# Shaping a nanobody interface against a Microgenomates toxin

The target, a toxin from the Microgenomates group or one domain of it: MKPVRFSEEKNAWLKVNRGIDFEEISKSIKKGKIVKVINHPNKKRYPKQRMFLVNSRNYIFIVPFIEESEYIFLKTIYPSRKYTKQYLKVRRILK

The starting nanobody: EVQLLESGGGLVQPGGSLRLSCAASGFTISYDGMSWVRQAPGKGPEWVSAISAFFGTTDYADSVKGRFTISRDNSKNTLYLQMNSLRAEDTAVYYCAKNLGYPPSILEYRGQGTLVTVSS

Modelled complex:
Amino acid sequence: MKPVRFSEEKNAWLKVNRGIDFEEISKSIKKGKIVKVINHPNKKRYPKQRMFLVNSRNYIFIVPFIEESEYIFLKTIYPSRKYTKQYLKVRRILK
Amino acid sequence: EVQLLESGGGLVQPGGSLRLSCAASGFTISYDGMSWVRQAPGKGPEWVSAISAFFGTTDYADSVKGRFTISRDNSKNTLYLQMNSLRAEDTAVYYCAKNLGYPPSILEYRGQGTLVTVSS
């Protein structure tokens, strides 16, 4: 698994201001909690960024990232009510 | 259009092995969580194994741990299930499924299934 990296300064800010940090997100990623990868909606401004949808605390967090040759760099974390409703309602295997 | 096509099922003796394939089209297989589910005759569906989006972290039902291996080949856009040490209770129709990440409509994206029969 390619190593995950992030800014320590941003990590500290997230912990204080949003109550979640890259360390928790990285643990969820290692446990296989990436639900989906999507392209960044602002392709003009962020053409290289994609976004992980990560299940942590039974909630979906959006984690923009850049893939480099030797590591994945996480940019930030923000919660998503929209994707939580869409992806975490009820686990369905078959109809 | 998303399509999933399972193959590789058949009749095998107890203790035997089979490899199932799931050819995917209409999406990039590594961008979604994928899983195998099975349905034995007269029973409800049972989750078997999953592989996460992007990094490919795997998980297994207790009943198959150590015997089954989920994998994918991104260059062929194909999901696999290697089944070893097969038992009679593994007899079922096996389906691959997209978006095991708990979306409300995940199960509408499955293939026709492939039948595995484990019998003497």

The site combines the target's strand around Val35, Lys36 and Val37 with a hydrophobic patch that includes its Ile29, Ile34, Phe52, Phe65 and Ile72. The nanobody's binding loops are called CDR1, CDR2 and CDR3. Numbering is sequential along each chain, and residues belong to the nanobody unless assigned to the target.

All structures and binding effects described here are computed, and none has been measured. Each trial alters the working design, the best variant so far.

## CDR1 and CDR2 at the strand and patch

The first trial is Tyr31Trp/Phe55Asn. Tyr31 rests on target Val37, shares a backbone hydrogen bond with it and also bonds to target Arg50, while Phe55 covers target Met1, Val4, Ile29, Ile34 and Ile72. The modelled interaction gets weaker. Trp31 keeps the backbone bond and spreads across target Val37, Ile38, Asn39 and Arg50. Asn55 only touches target Met1 and bonds to the backbone of target Ile29. Lost hydrophobic contact at 55 is a plausible cause, though neither mutation is isolated.

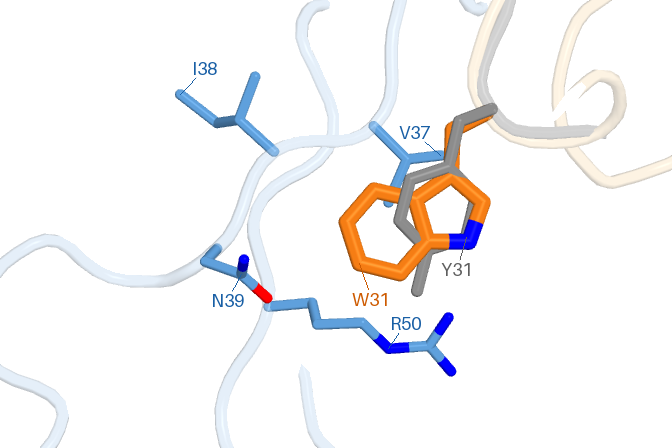
Tyr31Trp, with the old side chain in gray, the new one in orange, and target Val37, Ile38, Asn39 and Arg50 in blue. In every panel, a dashed line is a polar contact in that particular model; the text goes by what most predictions agree on, which may be fewer bonds.

Ala53Gly removes a methyl group from a residue nestled against target Ile34 and Lys36. The modelled interaction becomes much weaker, and no reliable binding arrangement emerges. Glycine may leave a gap and make CDR2 too flexible.

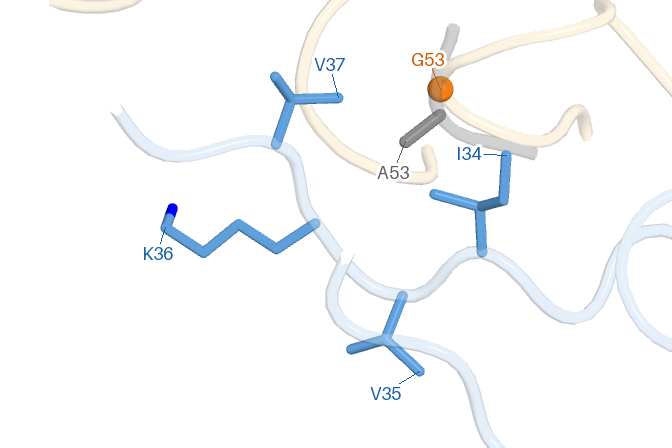
Ala53Gly, laid onto the working design's pose beside target Ile34 through Val37.

Tyr31Asn/Ala53Gly repeats that mutation and replaces the ring that meets target Val37 and Arg50 with a small amide. Again the modelled interaction is far weaker, with no dependable structure. Since Ala53Gly does this alone, the trial says little about Asn31.

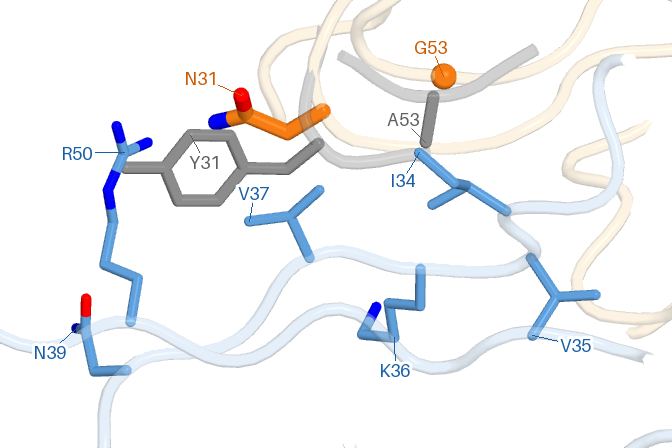
Tyr31Asn/Ala53Gly near target Ile34, Lys36, Val37 and Arg50.

Asp32Arg/Ser52Asp changes the salt-bridge partner of target Lys36 and a serine lying against target Gly32. The pair greatly weakens the modelled interaction, leaving the nanobody's placement uncertain. Arginine could repel the lysine, and aspartate may be costly to bury, so either could be responsible.

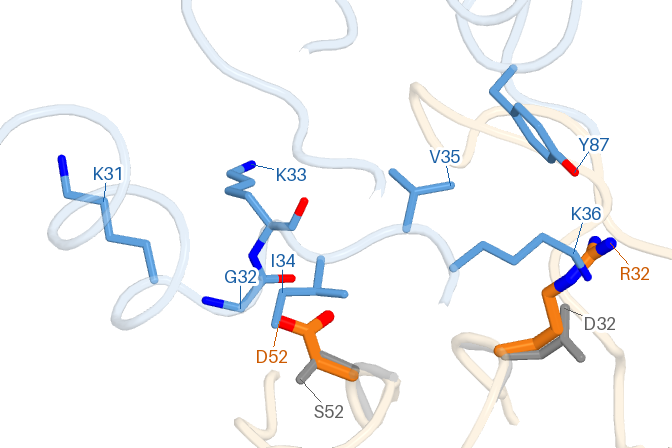
Asp32Arg/Ser52Asp, laid onto the working design's pose near target Gly32, Lys33 and Lys36.

## CDR3 and the strand's backbone

Asn99Gly/Glu108Asp shortens two CDR3 residues, neither in consistent contact with the target. The modelled interaction gets stronger, and both mutations enter the working design. The new residues make no consistent contact either, but the interface shifts elsewhere. Gly33 and Ala53 gain backbone hydrogen bonds with target Val35 and Ile34, respectively, and Leu100 settles against target Val35. Tyr31 loses its packing against target Val37 and its bond to target Arg50. One or both mutations may let the loops sit closer along the strand.

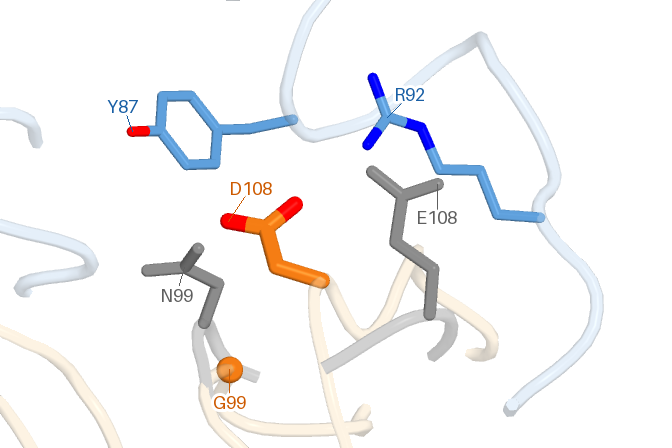
Asn99Gly/Glu108Asp near target Tyr87 and Arg92, with the previous nanobody laid onto the new pose.

Gly33Pro alters the CDR1 residue now paired with the backbone of target Val35. The result is a weaker modelled interaction. Proline still touches that valine, but the hydrogen bond disappears, as do Ala53's backbone bond and Leu100's contact. Proline has no amide hydrogen to donate and restricts the backbone, which probably disrupts the pairing.

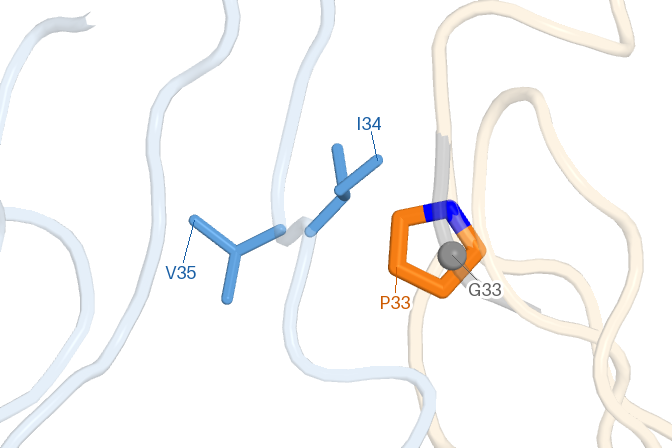
Gly33Pro beside target Ile34 and Val35.

## CDR2 and the surroundings of target Lys36

Ala53Leu enlarges the residue that fits against target Ile34 and Lys36 and bonds to the former's backbone. The modelled interaction weakens sharply, and no trustworthy complex is predicted. Together with the glycine result, this suggests a space that suits a methyl group and little more.

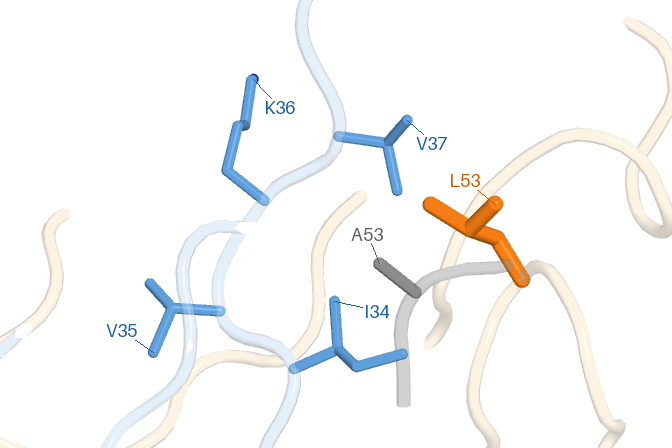
Ala53Leu with target Ile34 through Val37.

Phe54Thr puts a small polar side chain in place of the ring lodged among target Val37, Phe52, Phe65 and Ile72. A much weaker modelled interaction follows, without a clear binding mode. Threonine probably cannot fill this hydrophobic pocket.

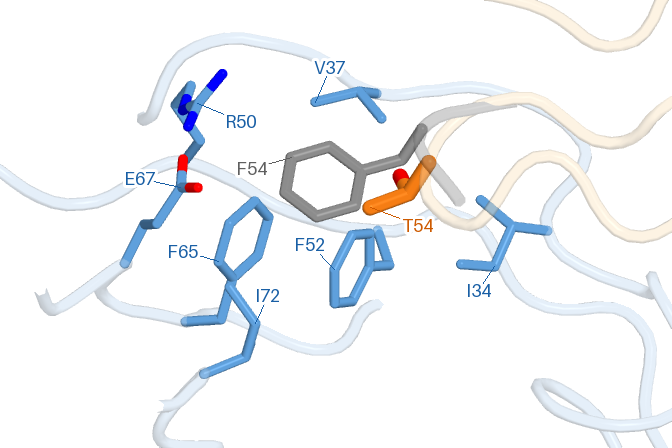
Phe54Thr, laid onto the working design's pose among target Val37, Phe52, Phe65 and Ile72.

Phe55Ile exchanges the neighbouring ring, which spans target Met1, Val4, Ile29, Ile34 and Ile72, for a branched hydrocarbon. This makes the modelled interaction far weaker. Ile55 retains target Met1, Ile29 and Ile34 but misses target Val4 and Ile72, and added contacts from Tyr31 and Ile106 do not compensate. Asn55 also misses those two residues, so reach and shape appear to matter beyond hydrophobicity.

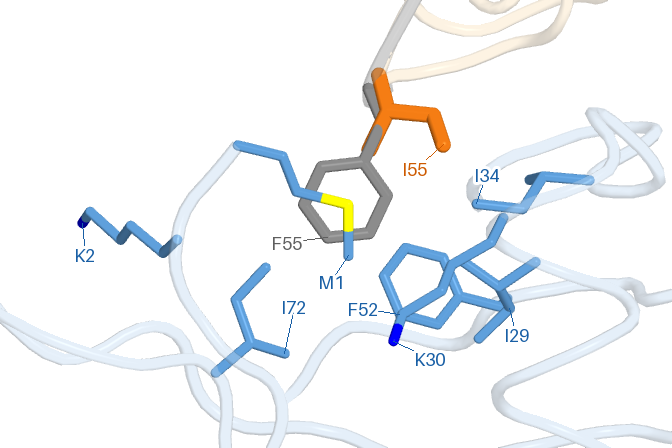
Phe55Ile near target Met1, Ile29, Ile34 and Ile72.

Ala53Asp introduces a negative charge where alanine meets target Ile34 and Lys36. The modelled interaction is greatly weakened, and the nanobody cannot be placed reliably. Any attraction to the lysine is probably outweighed by crowding and the cost of stripping water from a carboxylate.

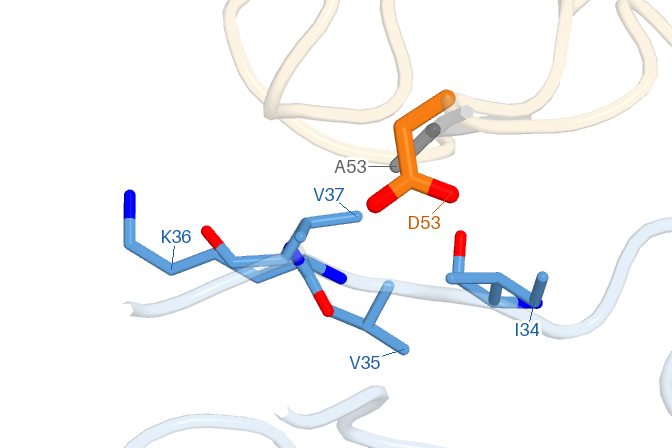
Ala53Asp, laid onto the working design's pose beside target Ile34 through Val37.

Asp32Trp/Lys98Val removes two charges near target Lys36: the aspartate that attracts it and a lysine of like charge. The modelled interaction is essentially unchanged, so the working design stays. Trp32 leans on target Lys36 and Tyr87, while Val98 has no lasting contact. New packing and reduced repulsion may offset the lost salt bridge.

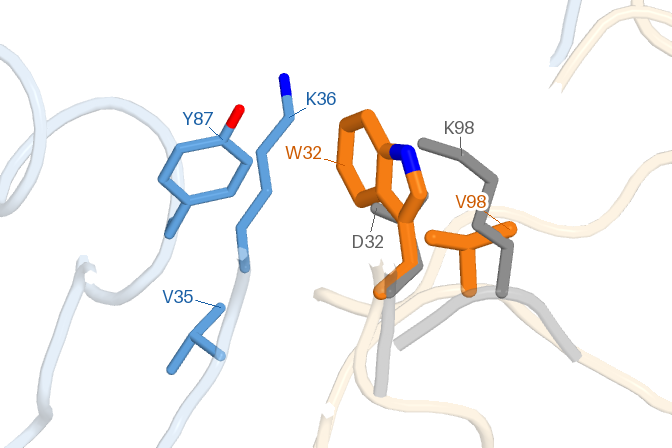
Asp32Trp/Lys98Val with target Val35, Lys36 and Tyr87.

Phe54Val offers a small hydrophobic group in place of the ring contacting target Val37, Phe52, Phe65 and Ile72. The modelled interaction gets much weaker, with no convincing arrangement. Valine resembles threonine in size but is nonpolar, so their shared outcome points to lost volume or aromatic contact.

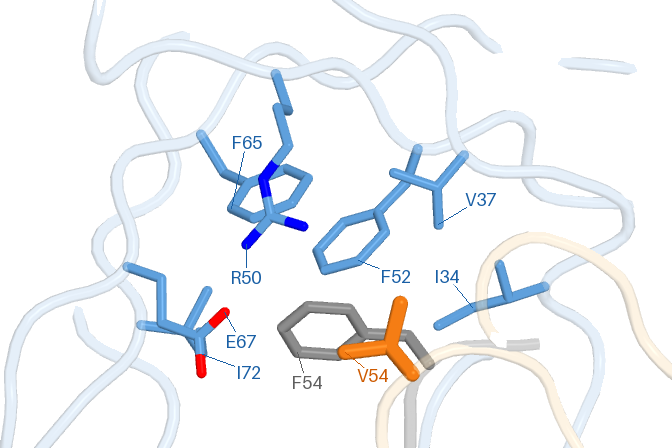
Phe54Val among target Val37, Phe52, Phe65 and Ile72.

Phe54Leu/Thr57Asn brings leucine to the same pocket and replaces a threonine resting on target Gly32. Here too the modelled interaction is far weaker and the structure unresolved. This fits a preference for a flat ring at 54, although Asn57 may contribute.

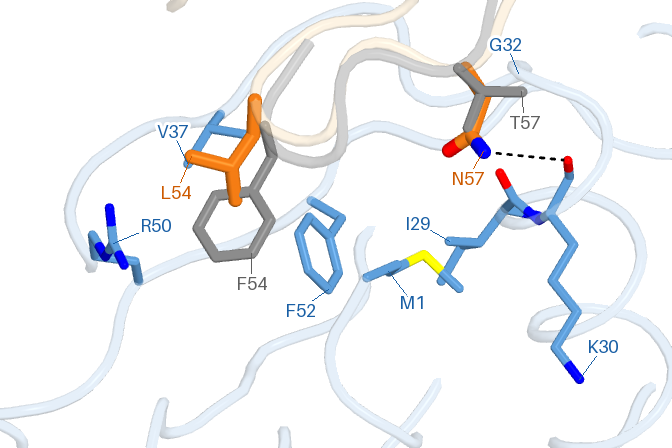
Phe54Leu/Thr57Asn near target Gly32, Val37 and Phe52.

## The CDR1 and CDR3 flanks

Tyr31Asp changes a residue whose only steady contact in the working design is its backbone bond with target Val37. The modelled interaction strengthens, and Asp31 is carried forward. It makes the same bond and nothing more, so the contacts do not explain the gain.

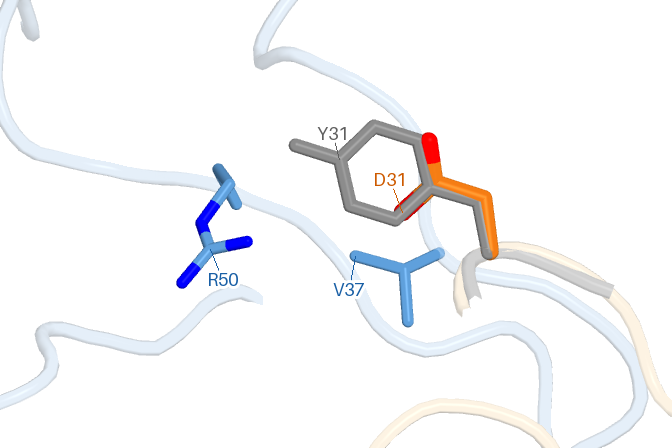
Tyr31Asp beside target Val37 and Arg50.

Asp108Tyr/Tyr109Asp swaps two CDR3 neighbours. Asp108 only grazes target Gln86, and Tyr109 has no regular partner on the target. The modelled interaction holds about level, and the swap is not kept. Tyr108 brushes target Arg91 and Leu94 while Asp109 remains unengaged, suggesting that this edge contributes little in either form.

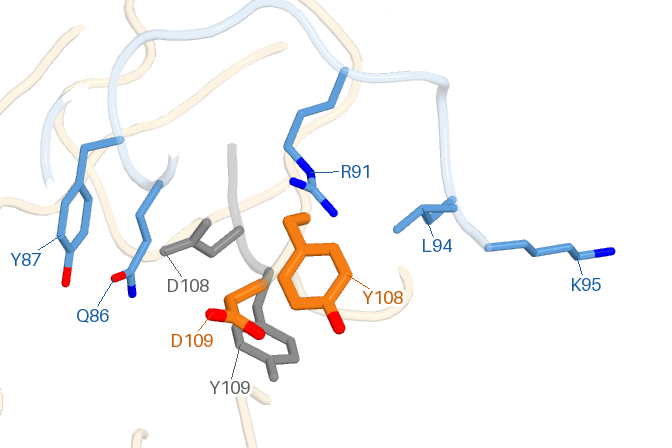
Asp108Tyr/Tyr109Asp near target Gln86, Arg91 and Leu94.

Asp31Leu/Asp32Asn neutralizes both the residue bonded to the backbone of target Val37 and the salt-bridge partner of target Lys36. The modelled interaction grows stronger, and both mutations are retained. Leu31 keeps the backbone bond and adds packing against target Val37, while Asn32 hydrogen-bonds to the lysine. The pair plausibly gains hydrophobic contact while preserving a polar link, but neither mutation can be credited alone.

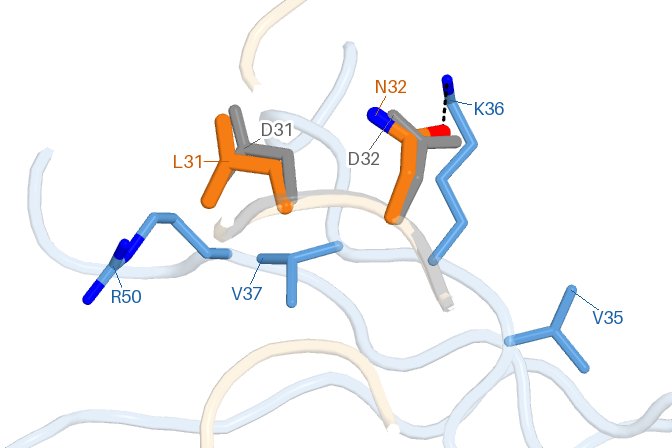
Asp31Leu/Asp32Asn with target Val35, Lys36, Val37 and Arg50.

## The whole interface

The best design overall carries Tyr31Leu/Asp32Asn/Asn99Gly/Glu108Asp: EVQLLESGGGLVQPGGSLRLSCAASGFTISLNGMSWVRQAPGKGPEWVSAISAFFGTTDYADSVKGRFTISRDNSKNTLYLQMNSLRAEDTAVYYCAKGLGYPPSILDYRGQGTLVTVSS

Its modelled interaction is much stronger than the starting nanobody's, and its interface is predicted with confidence. In this complex, Leu100 lies against target Lys33 and Val35, and Asp108 forms a salt bridge with target Arg91.

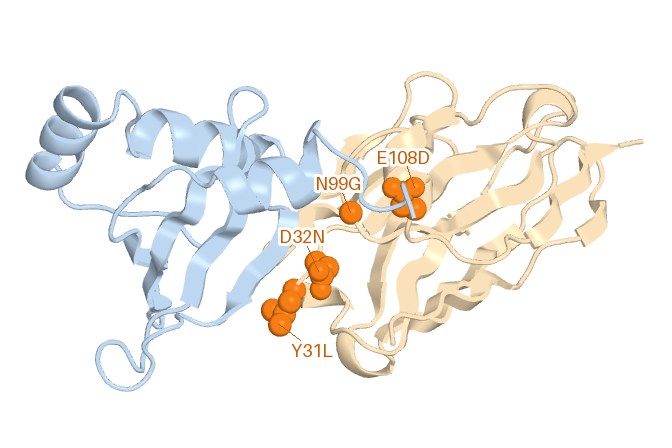
The final complex, with the target in pale blue, the nanobody in pale orange and side chains that differ from the start as orange spheres.

The predictions favor a binder that fills the hydrophobic patch with phenylalanines at 54 and 55 and keeps alanine at 53. They also favor backbone hydrogen bonds from positions 31, 33 and 53 to target Val37, Val35 and Ile34, with glycine at 33. The latter two bonds appear with the shorter CDR3 pair Gly99 and Asp108. Positions 31 and 32 tolerate more variety, and the best combination tried is hydrophobic leucine beside neutral, hydrogen-bonding asparagine.

The predictions disfavor smaller, nonaromatic side chains at 54 or 55, shrinking or enlarging Ala53, proline at 33, and arginine at 32 combined with aspartate at 52.